# Substitutions in a nanobody designed against a WYL domain-containing protein

The target is a WYL domain-containing protein from the Parcubacteria group.

Target sequence: MSKCKYKNMNYTTLETIKKAGRSRIILRIIYTEKDGVNEGWRHIEPYSLSGDGNNYALFAWDIEKGGIRRFTLSRIDDVELTAKTFIPRYPVEIL

Starting nanobody, numbered sequentially along the chain: QVQLQESGGGLVQPGGSLRLSCAASGRISSLKWGGWFRQAPGKGREFVASILRTIPFEDYTDSVKGRFTISRDNAKNTMYLQMNNLKPEDTATYYCARSKKFLLGGDYSKFEHWGQGTQVTVSS

Predicted structure:
Amino acid sequence: MSKCKYKNMNYTTLETIKKAGRSRIILRIIYTEKDGVNEGWRHIEPYSLSGDGNNYALFAWDIEKGGIRRFTLSRIDDVELTAKTFIPRYPVEIL
Amino acid sequence: QVQLQESGGGLVQPGGSLRLSCAASGRISSLKWGGWFRQAPGKGREFVASILRTIPFEDYTDSVKGRFTISRDNAKNTMYLQMNNLKPEDTATYYCARSKKFLLGGDYSKFEHWGQGTQVTVSS
Repeated sequence: MSKCKYKNMNYTTLETIKKAGRSRIILRIIYTEKDGVNEGWRHIEPYSLSGDGNNYALFAWDIEKGGIRRFTLSRIDDVELTAKTFIPRYPVEIL
Repeated sequence: QVQLQESGGGLVQPGGSLRLSCAASGRISSLKWGGWFRQAPGKGREFVASILRTIPFEDYTDSVKGRFTISRDNAKNTMYLQMNNLKPEDTATYYCARSKKFLLGGDYSKFEHWGQGTQVTVSS
């Protein structure tokens, strides 16, 4: 219910990610792994977003773990813009 | 028009190594994804490895992890597959491909450009 309200007001998950990519804003996310593991909030630098229809993947630098990881958008439980920006390590291809 | 050409296939003994190359002609700047696929006689084409053009992300099918390495040289519009510790079950025609979009699970039906293939044969 709150996700539908959130989407109707300002941003969807996809639009939040696109904003962060264009403005080089660090995101924080809650992500559930395929095996069900969820490690709480973690911070990412978004670099590439690819997919079609309802099947998107975000490729981002996971700040806590140190590396590019693939985040399936359907398994992102929550996403928020932070107040911090990043200096890109790689070209940002999110438009 | 983008064209892809594989090279580097051949006959090798088990435990040996080969390096495949895939040279692209034409503009590939919008093709975010590169990949290698293989097809053994009597089998369907299967995913081997994929790479993003501009960020360090690589993915592999389980049977080649630790033995194969995909890489790229963007200045030469070329991607590579280094194949080490080759086994008879690696025998196949190897194809390179590139695409604007990546779909989860290595869905090759969405790859837009394909090479003609290069034969790799691993036998004693």

All structures and binding outcomes described here are computed predictions rather than measurements.

## Step 1: I55L and F57L

Together, the CDR2 substitutions I55L and F57L leave predicted binding about level. Leu55 adds a contact with target Phe59, but Leu57 no longer reaches target Arg70. The binder also loses its Asp59 salt bridge and Thr54 hydrogen bond. Gains and losses may offset each other, and the starting design remains the incumbent.

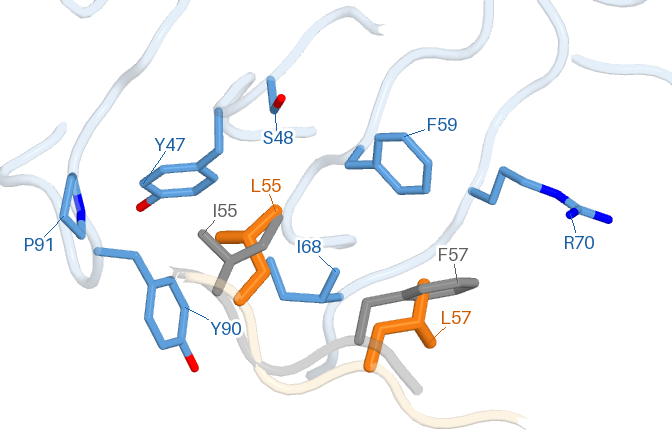
I55L and F57L near target Tyr47, Phe59, Ile68 and Arg70, with old side chains gray, new ones orange and target residues blue. Dashes in these pictures mark polar contacts in a single prediction; the text goes by what most predictions agree on, which may be fewer bonds.

## Step 2: P56I and F102T

P56I with F102T is predicted to weaken binding greatly. In the incumbent, Pro56 rests against target Ile68 and Tyr90, and the backbone of Phe102 in CDR3 hydrogen-bonds to target Ser50. The variant cannot be placed reliably on the target, so its contacts offer no explanation.

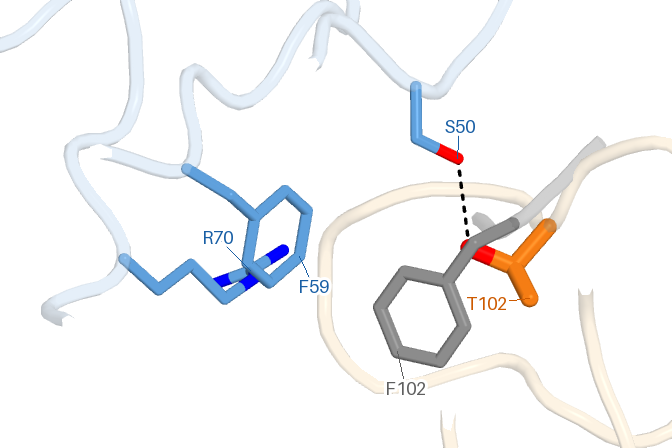
F102T beside target Ser50, Phe59 and Arg70.

## Step 3: K101E

Computed binding goes up with K101E in CDR3. Lys101 only grazes target Ser50 and Gly51, whereas Glu101 hydrogen-bonds to the Gly51 backbone. A carboxylate can accept a bond from a backbone amide, as lysine cannot, which probably explains the gain. This variant becomes the incumbent.

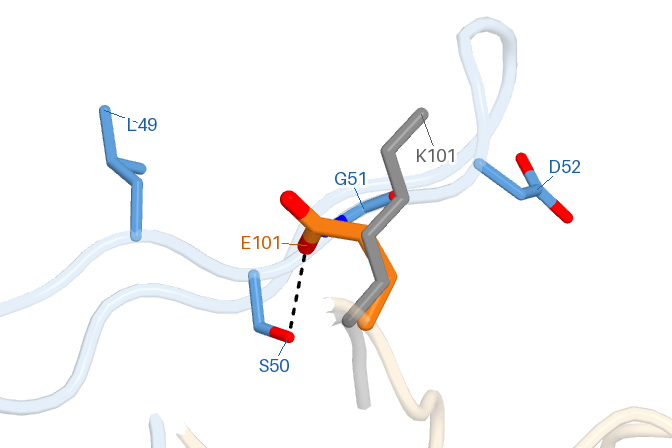
K101E beside target Ser50, Gly51 and Asp52.

## Step 4: L104F

L104F makes little difference to predicted binding and is not kept. The incumbent's Leu104 lies against target Arg70, while Phe104 leans on target Phe59 instead. The exchange seems to trade one packing contact for another of similar value.

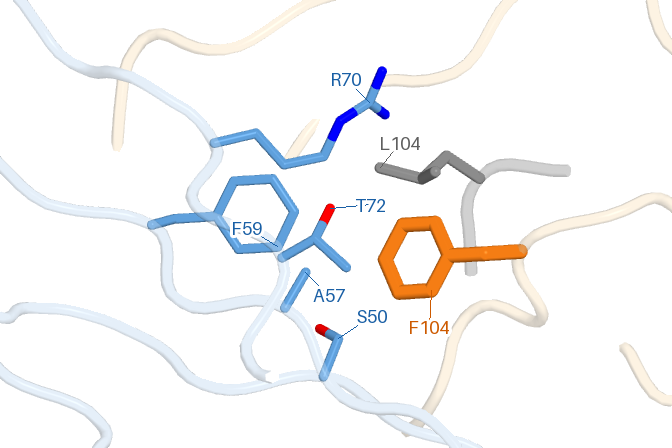
L104F near target Ala57, Phe59 and Arg70.

## Step 5: F57W

With F57W, computed binding is essentially unchanged. Trp57 keeps the contacts of Phe57 with target Phe59, Ile68 and Arg70 and extends to Arg69. The smaller ring apparently covers this strand surface well enough, and the incumbent stands.

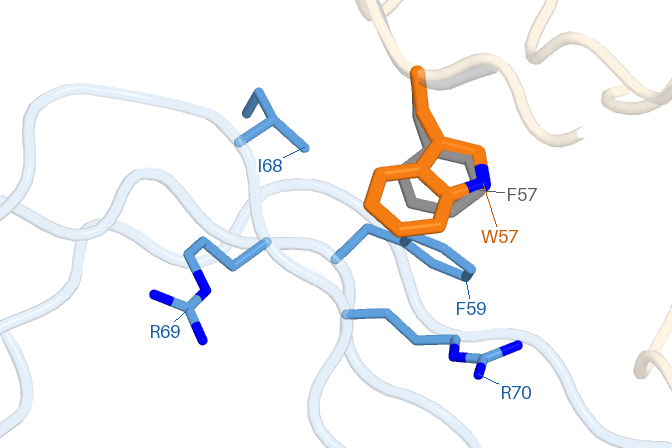
F57W with target Phe59, Ile68, Arg69 and Arg70.

## Step 6: E101M and L104W

E101M and L104W give a much poorer predicted binder. Met101 touches target Gly51 but lacks the glutamate's hydrogen bond, and position 104 shifts from target Arg70 to Ala57. A new salt bridge from binder Lys110 to target Asp52 does not compensate. The missing bond is a plausible cause, although the tryptophan's bulk may contribute.

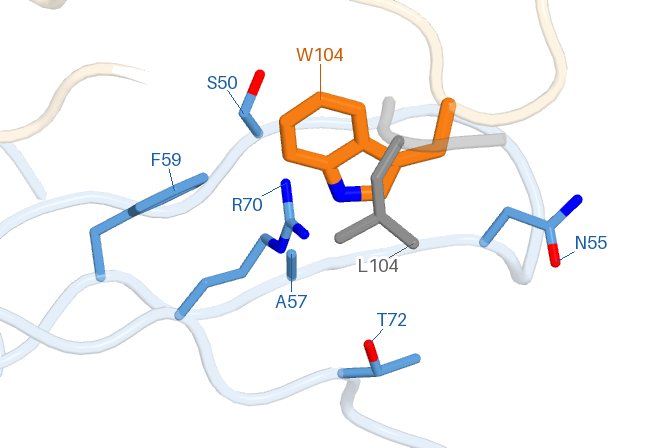
L104W near target Ala57, Phe59 and Arg70.

## Step 7: F57V and L103H

Computed binding falls sharply with F57V and L103H. The short Val57 retains target Phe59 and Ile68 but loses Arg70. Leu103 sits against target Gly51, Asn55 and Tyr56, whereas His103 turns to target Asp52 and hydrogen-bonds to it. Either loss of packing could be responsible.

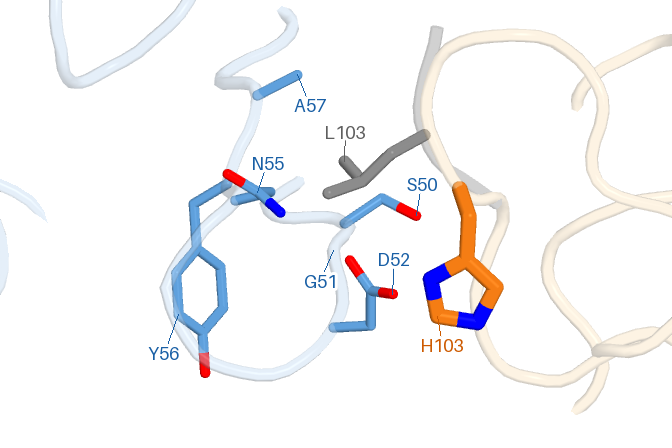
L103H among target Gly51, Asp52, Asn55 and Tyr56.

## Step 8: L103H

On its own, L103H is predicted to weaken binding. His103 makes no lasting contact, and binder Trp33 and Ile55 lose their packing against target Ser50 and Tyr47, respectively, although other contacts form. Leucine seems to fit here better than a polar ring. The drop is smaller than in step 7, suggesting that Val57 carries its own cost.

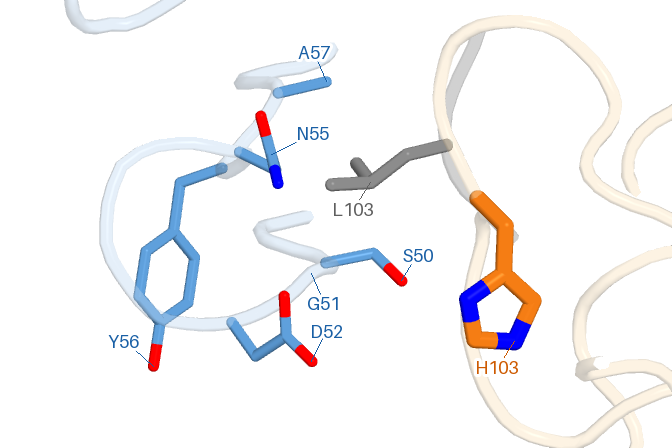
L103H with target Gly51, Asn55, Tyr56 and Ala57.

## Step 9: L52F and F102L

The variant carrying L52F and F102L is predicted to bind more weakly. Phe52 keeps the leucine's contact with target Phe59 and adds Ser48. The Leu102 backbone hydrogen-bonds to target Ser50, which Phe102 only brushes in this comparison. These added contacts do not explain the decline.

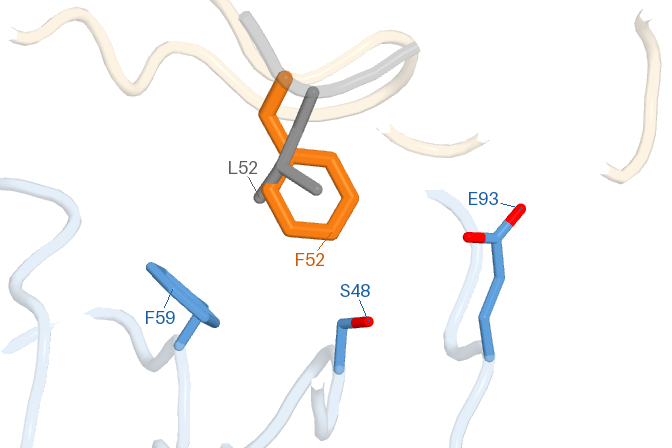
L52F beside target Ser48, Phe59 and Glu93.

## Step 10: D59F and L103V

Combining D59F with L103V lowers computed binding. Binder position 59 gives up its salt bridge to target Arg70 and finds no stable replacement. Val103 only skims target Asp52 and Asn55, probably being too short to reproduce the leucine's packing. The two effects cannot be separated.

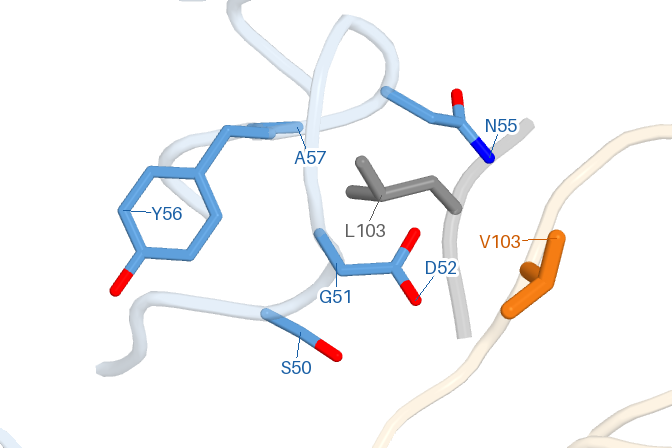
L103V near target Gly51, Asp52, Asn55 and Tyr56.

## Step 11: P56V and E101Q

P56V with E101Q yields a far poorer predicted binder. The pair replaces both the proline lying on target Ile68 and Tyr90 and the carboxylate bonded to target Gly51. No dependable binding geometry emerges, so the loss cannot be traced to particular contacts.

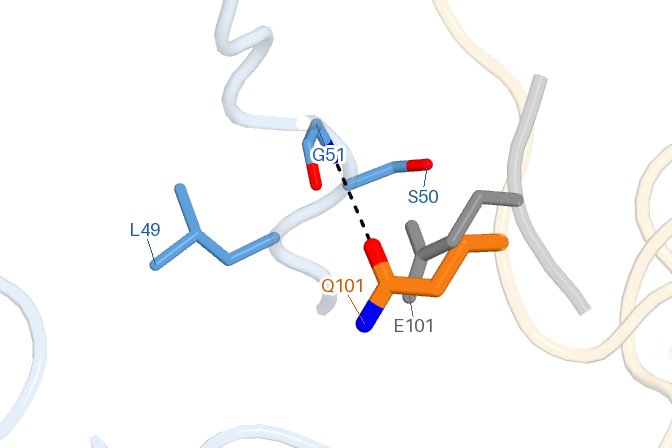
E101Q beside target Leu49, Ser50 and Gly51.

## Step 12: F57M and F102Q

F57M and F102Q are predicted to weaken binding substantially. Met57 contacts target Phe59 and Ile68 but not Arg70, which also loses its salt bridge with binder Asp59. This retreat from the arginine may outweigh a Gln102 backbone bond to target Ser50 and a Lys110 salt bridge to target Asp52.

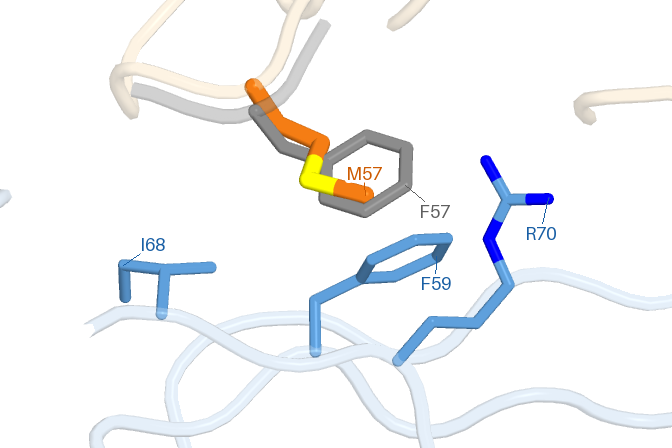
F57M with target Phe59, Ile68 and Arg70.

## Step 13: F57Y and L104S

Predicted binding holds roughly steady with F57Y and L104S, and neither is retained. Tyr57 preserves the ring's contacts with target Phe59, Ile68 and Arg70, while Ser104 disengages and binder Asp59 loses its salt bridge. As in step 1, that bridge appears dispensable in some settings.

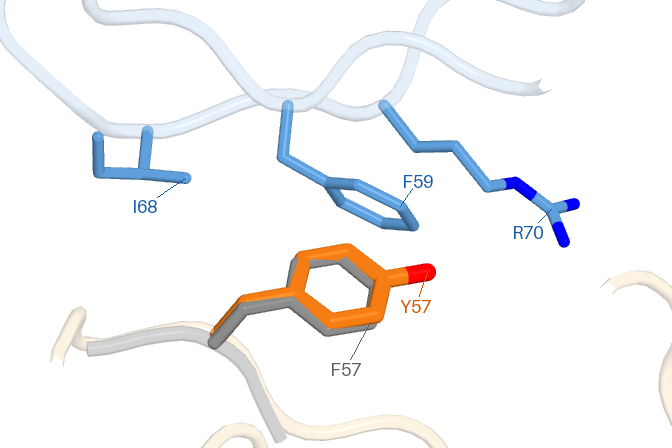
F57Y beside target Phe59, Ile68 and Arg70.

## Step 14: L52M and L104E

L52M with L104E is predicted to strengthen binding. Met52 rests on target Phe59 as leucine does, and Glu104 adds a salt bridge to the existing packing against target Arg70. Binder Leu103 gains target Ala57, while binder Ile55 loses target Ile68. The charge pair is an attractive explanation, though neither substitution is tested alone. Both pass into the incumbent.

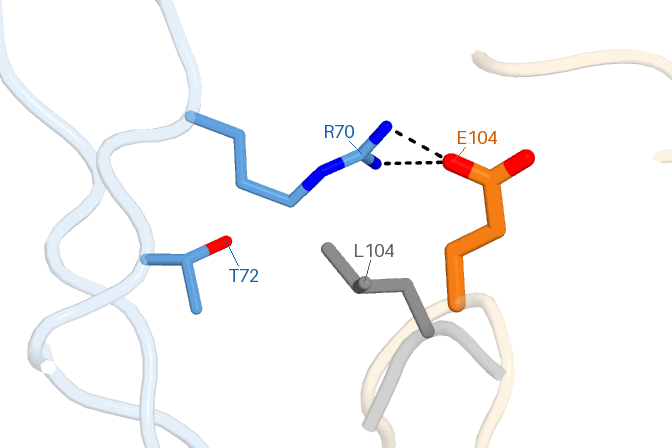
L104E near target Arg70 and Thr72.

## Step 15: P56E and F102W

Computed binding drops steeply with P56E and F102W. Glu56 hydrogen-bonds to target Tyr90 but lacks the proline's contact with Ile68, while Trp102 keeps the backbone bond to target Ser50. A flexible, charged residue may be a poor replacement for the rigid, nonpolar proline, though the tryptophan could share the cost.

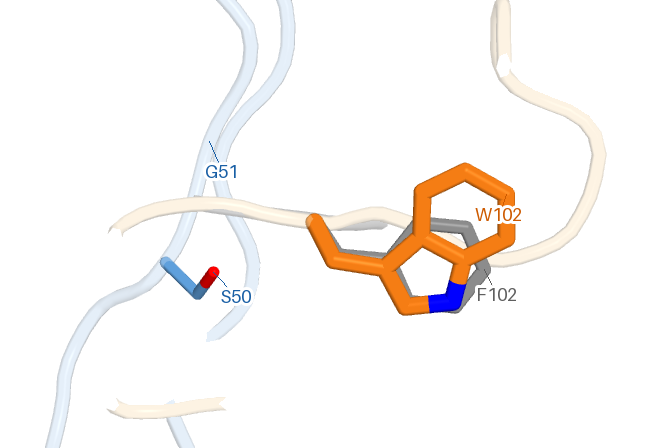
F102W beside target Ser50 and Gly51.

## Step 16: P56A and F102W

Pairing P56A with F102W also gives much weaker predicted binding. Ala56 reaches only target Tyr90, and Trp102 exchanges the bond to target Ser50 for contact with Arg70. Binder Trp33 and Leu103 lose packing as well. Because F102W recurs, its effect remains entangled with that of removing the proline.

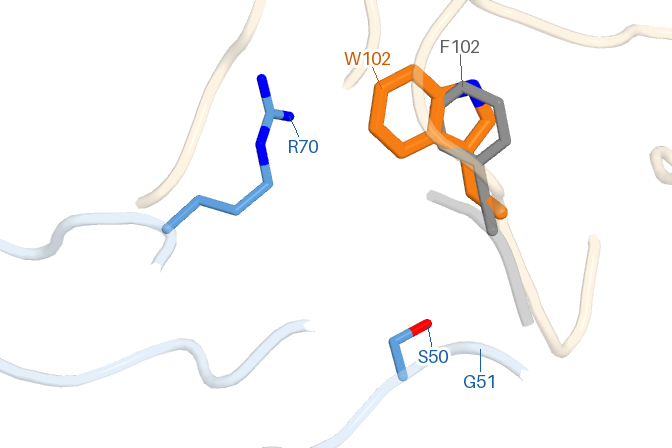
F102W with target Ser50, Gly51 and Arg70.

## Step 17: D59E and F102Y

With D59E and F102Y, the nanobody is predicted to bind more tightly. Glu59 maintains the salt bridge to target Arg70. Tyr102 keeps the backbone bond to target Ser50 and adds a backbone-to-backbone bond with Gly51, while binder Thr54, Ile55 and Leu103 gain packing. The pair may seat both loops more closely, and it is carried forward.

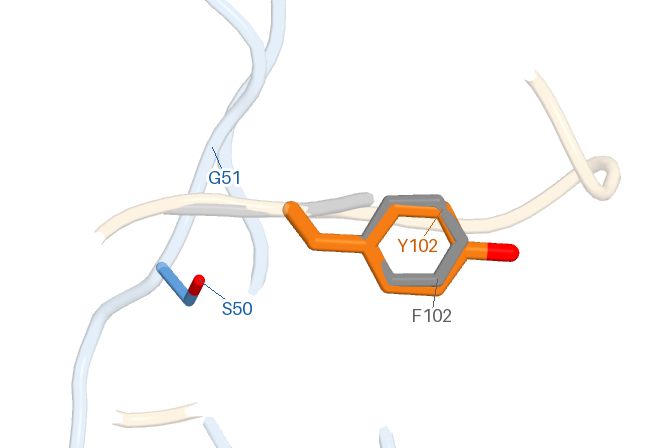
F102Y beside target Ser50 and Gly51.

## Step 18: K32R and F57S

K32R and F57S reduce computed binding by a wide margin. In CDR1, Arg32 retains the bond to the target Leu49 backbone and adds one to Ser48. Ser57, however, keeps only target Phe59, giving up Ile68, Arg69 and Arg70, and binder Tyr102 and Lys110 each lose a hydrogen bond. Removing the ring plausibly matters, but its effect is not isolated.

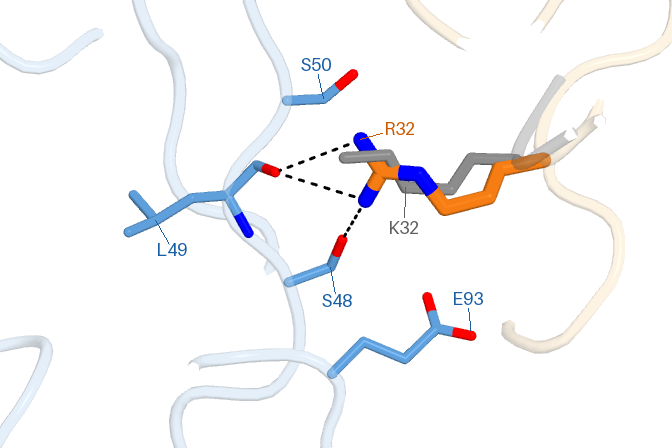
K32R near target Ser48, Leu49, Ser50 and Glu93.

## Step 19: F57N and E104D

The variant with F57N and E104D is predicted to bind far more weakly. Asn57 touches only target Phe59, and Asp104, one methylene shorter than glutamate, no longer engages target Arg70. Binder Glu101 and Tyr102 also lose their bonds to target Ser50. Both new side chains may simply be too short, and the incumbent is unchanged.

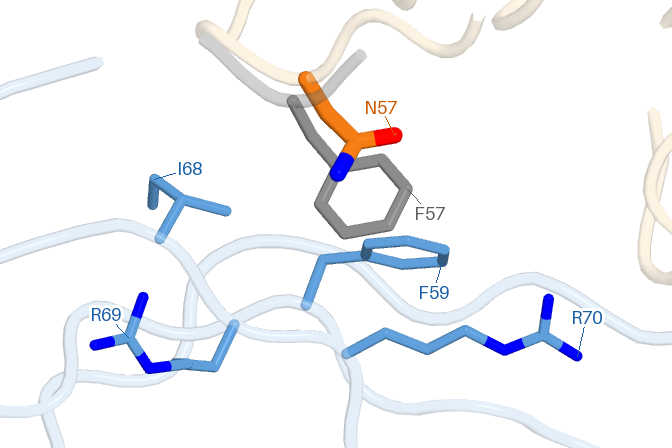
F57N with target Phe59, Ile68, Arg69 and Arg70.

## The resulting design

The best design is that of step 17, which carries L52M, D59E, K101E, F102Y and L104E. It is a far better predicted binder than the starting nanobody, and its interface is modelled with confidence.

Final sequence: QVQLQESGGGLVQPGGSLRLSCAASGRISSLKWGGWFRQAPGKGREFVASIMRTIPFEEYTDSVKGRFTISRDNAKNTMYLQMNNLKPEDTATYYCARSKEYLEGGDYSKFEHWGQGTQVTVSS

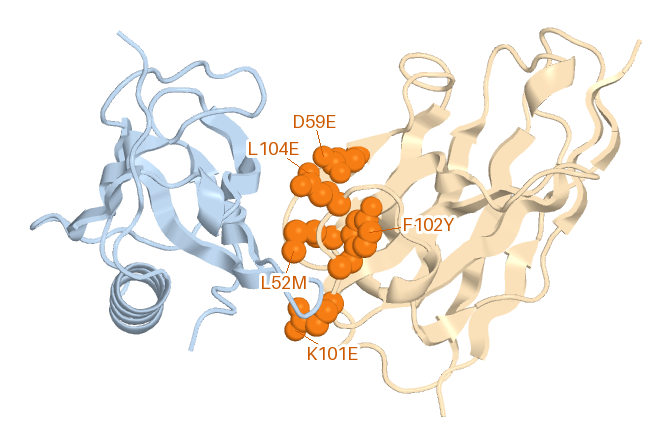
The final complex, with the target pale blue, the binder pale orange and side chains that differ from the start as orange spheres.

## What the predictions favor

The predictions favor nonpolar CDR2 side chains over target Tyr47, Phe59, Ile68 and Tyr90, supplied here by binder Met52, Ile55, Pro56 and Phe57. Position 57 accepts phenylalanine, tyrosine or tryptophan, and also leucine alongside I55L. Around this patch, binder Lys32, Trp33 and Thr54 hydrogen-bond to target Leu49, Ser50 and Glu93, respectively.

Along target Ser50 and Gly51, the favored arrangement is a hydrogen-bond-accepting glutamate at binder position 101, backbone bonds from Tyr102 and a leucine at 103. K101E is the only gain attributable to a single substitution. Target Arg70 appears best served by acidic side chains long enough to reach it, here binder Glu59 and Glu104.

The predictions argue against histidine at binder position 103. On the evidence of paired substitutions only, they also disfavor replacing Pro56 or Glu101, placing tryptophan at 102, shortening Leu103 or Glu104, and putting valine, methionine, serine or asparagine at 57.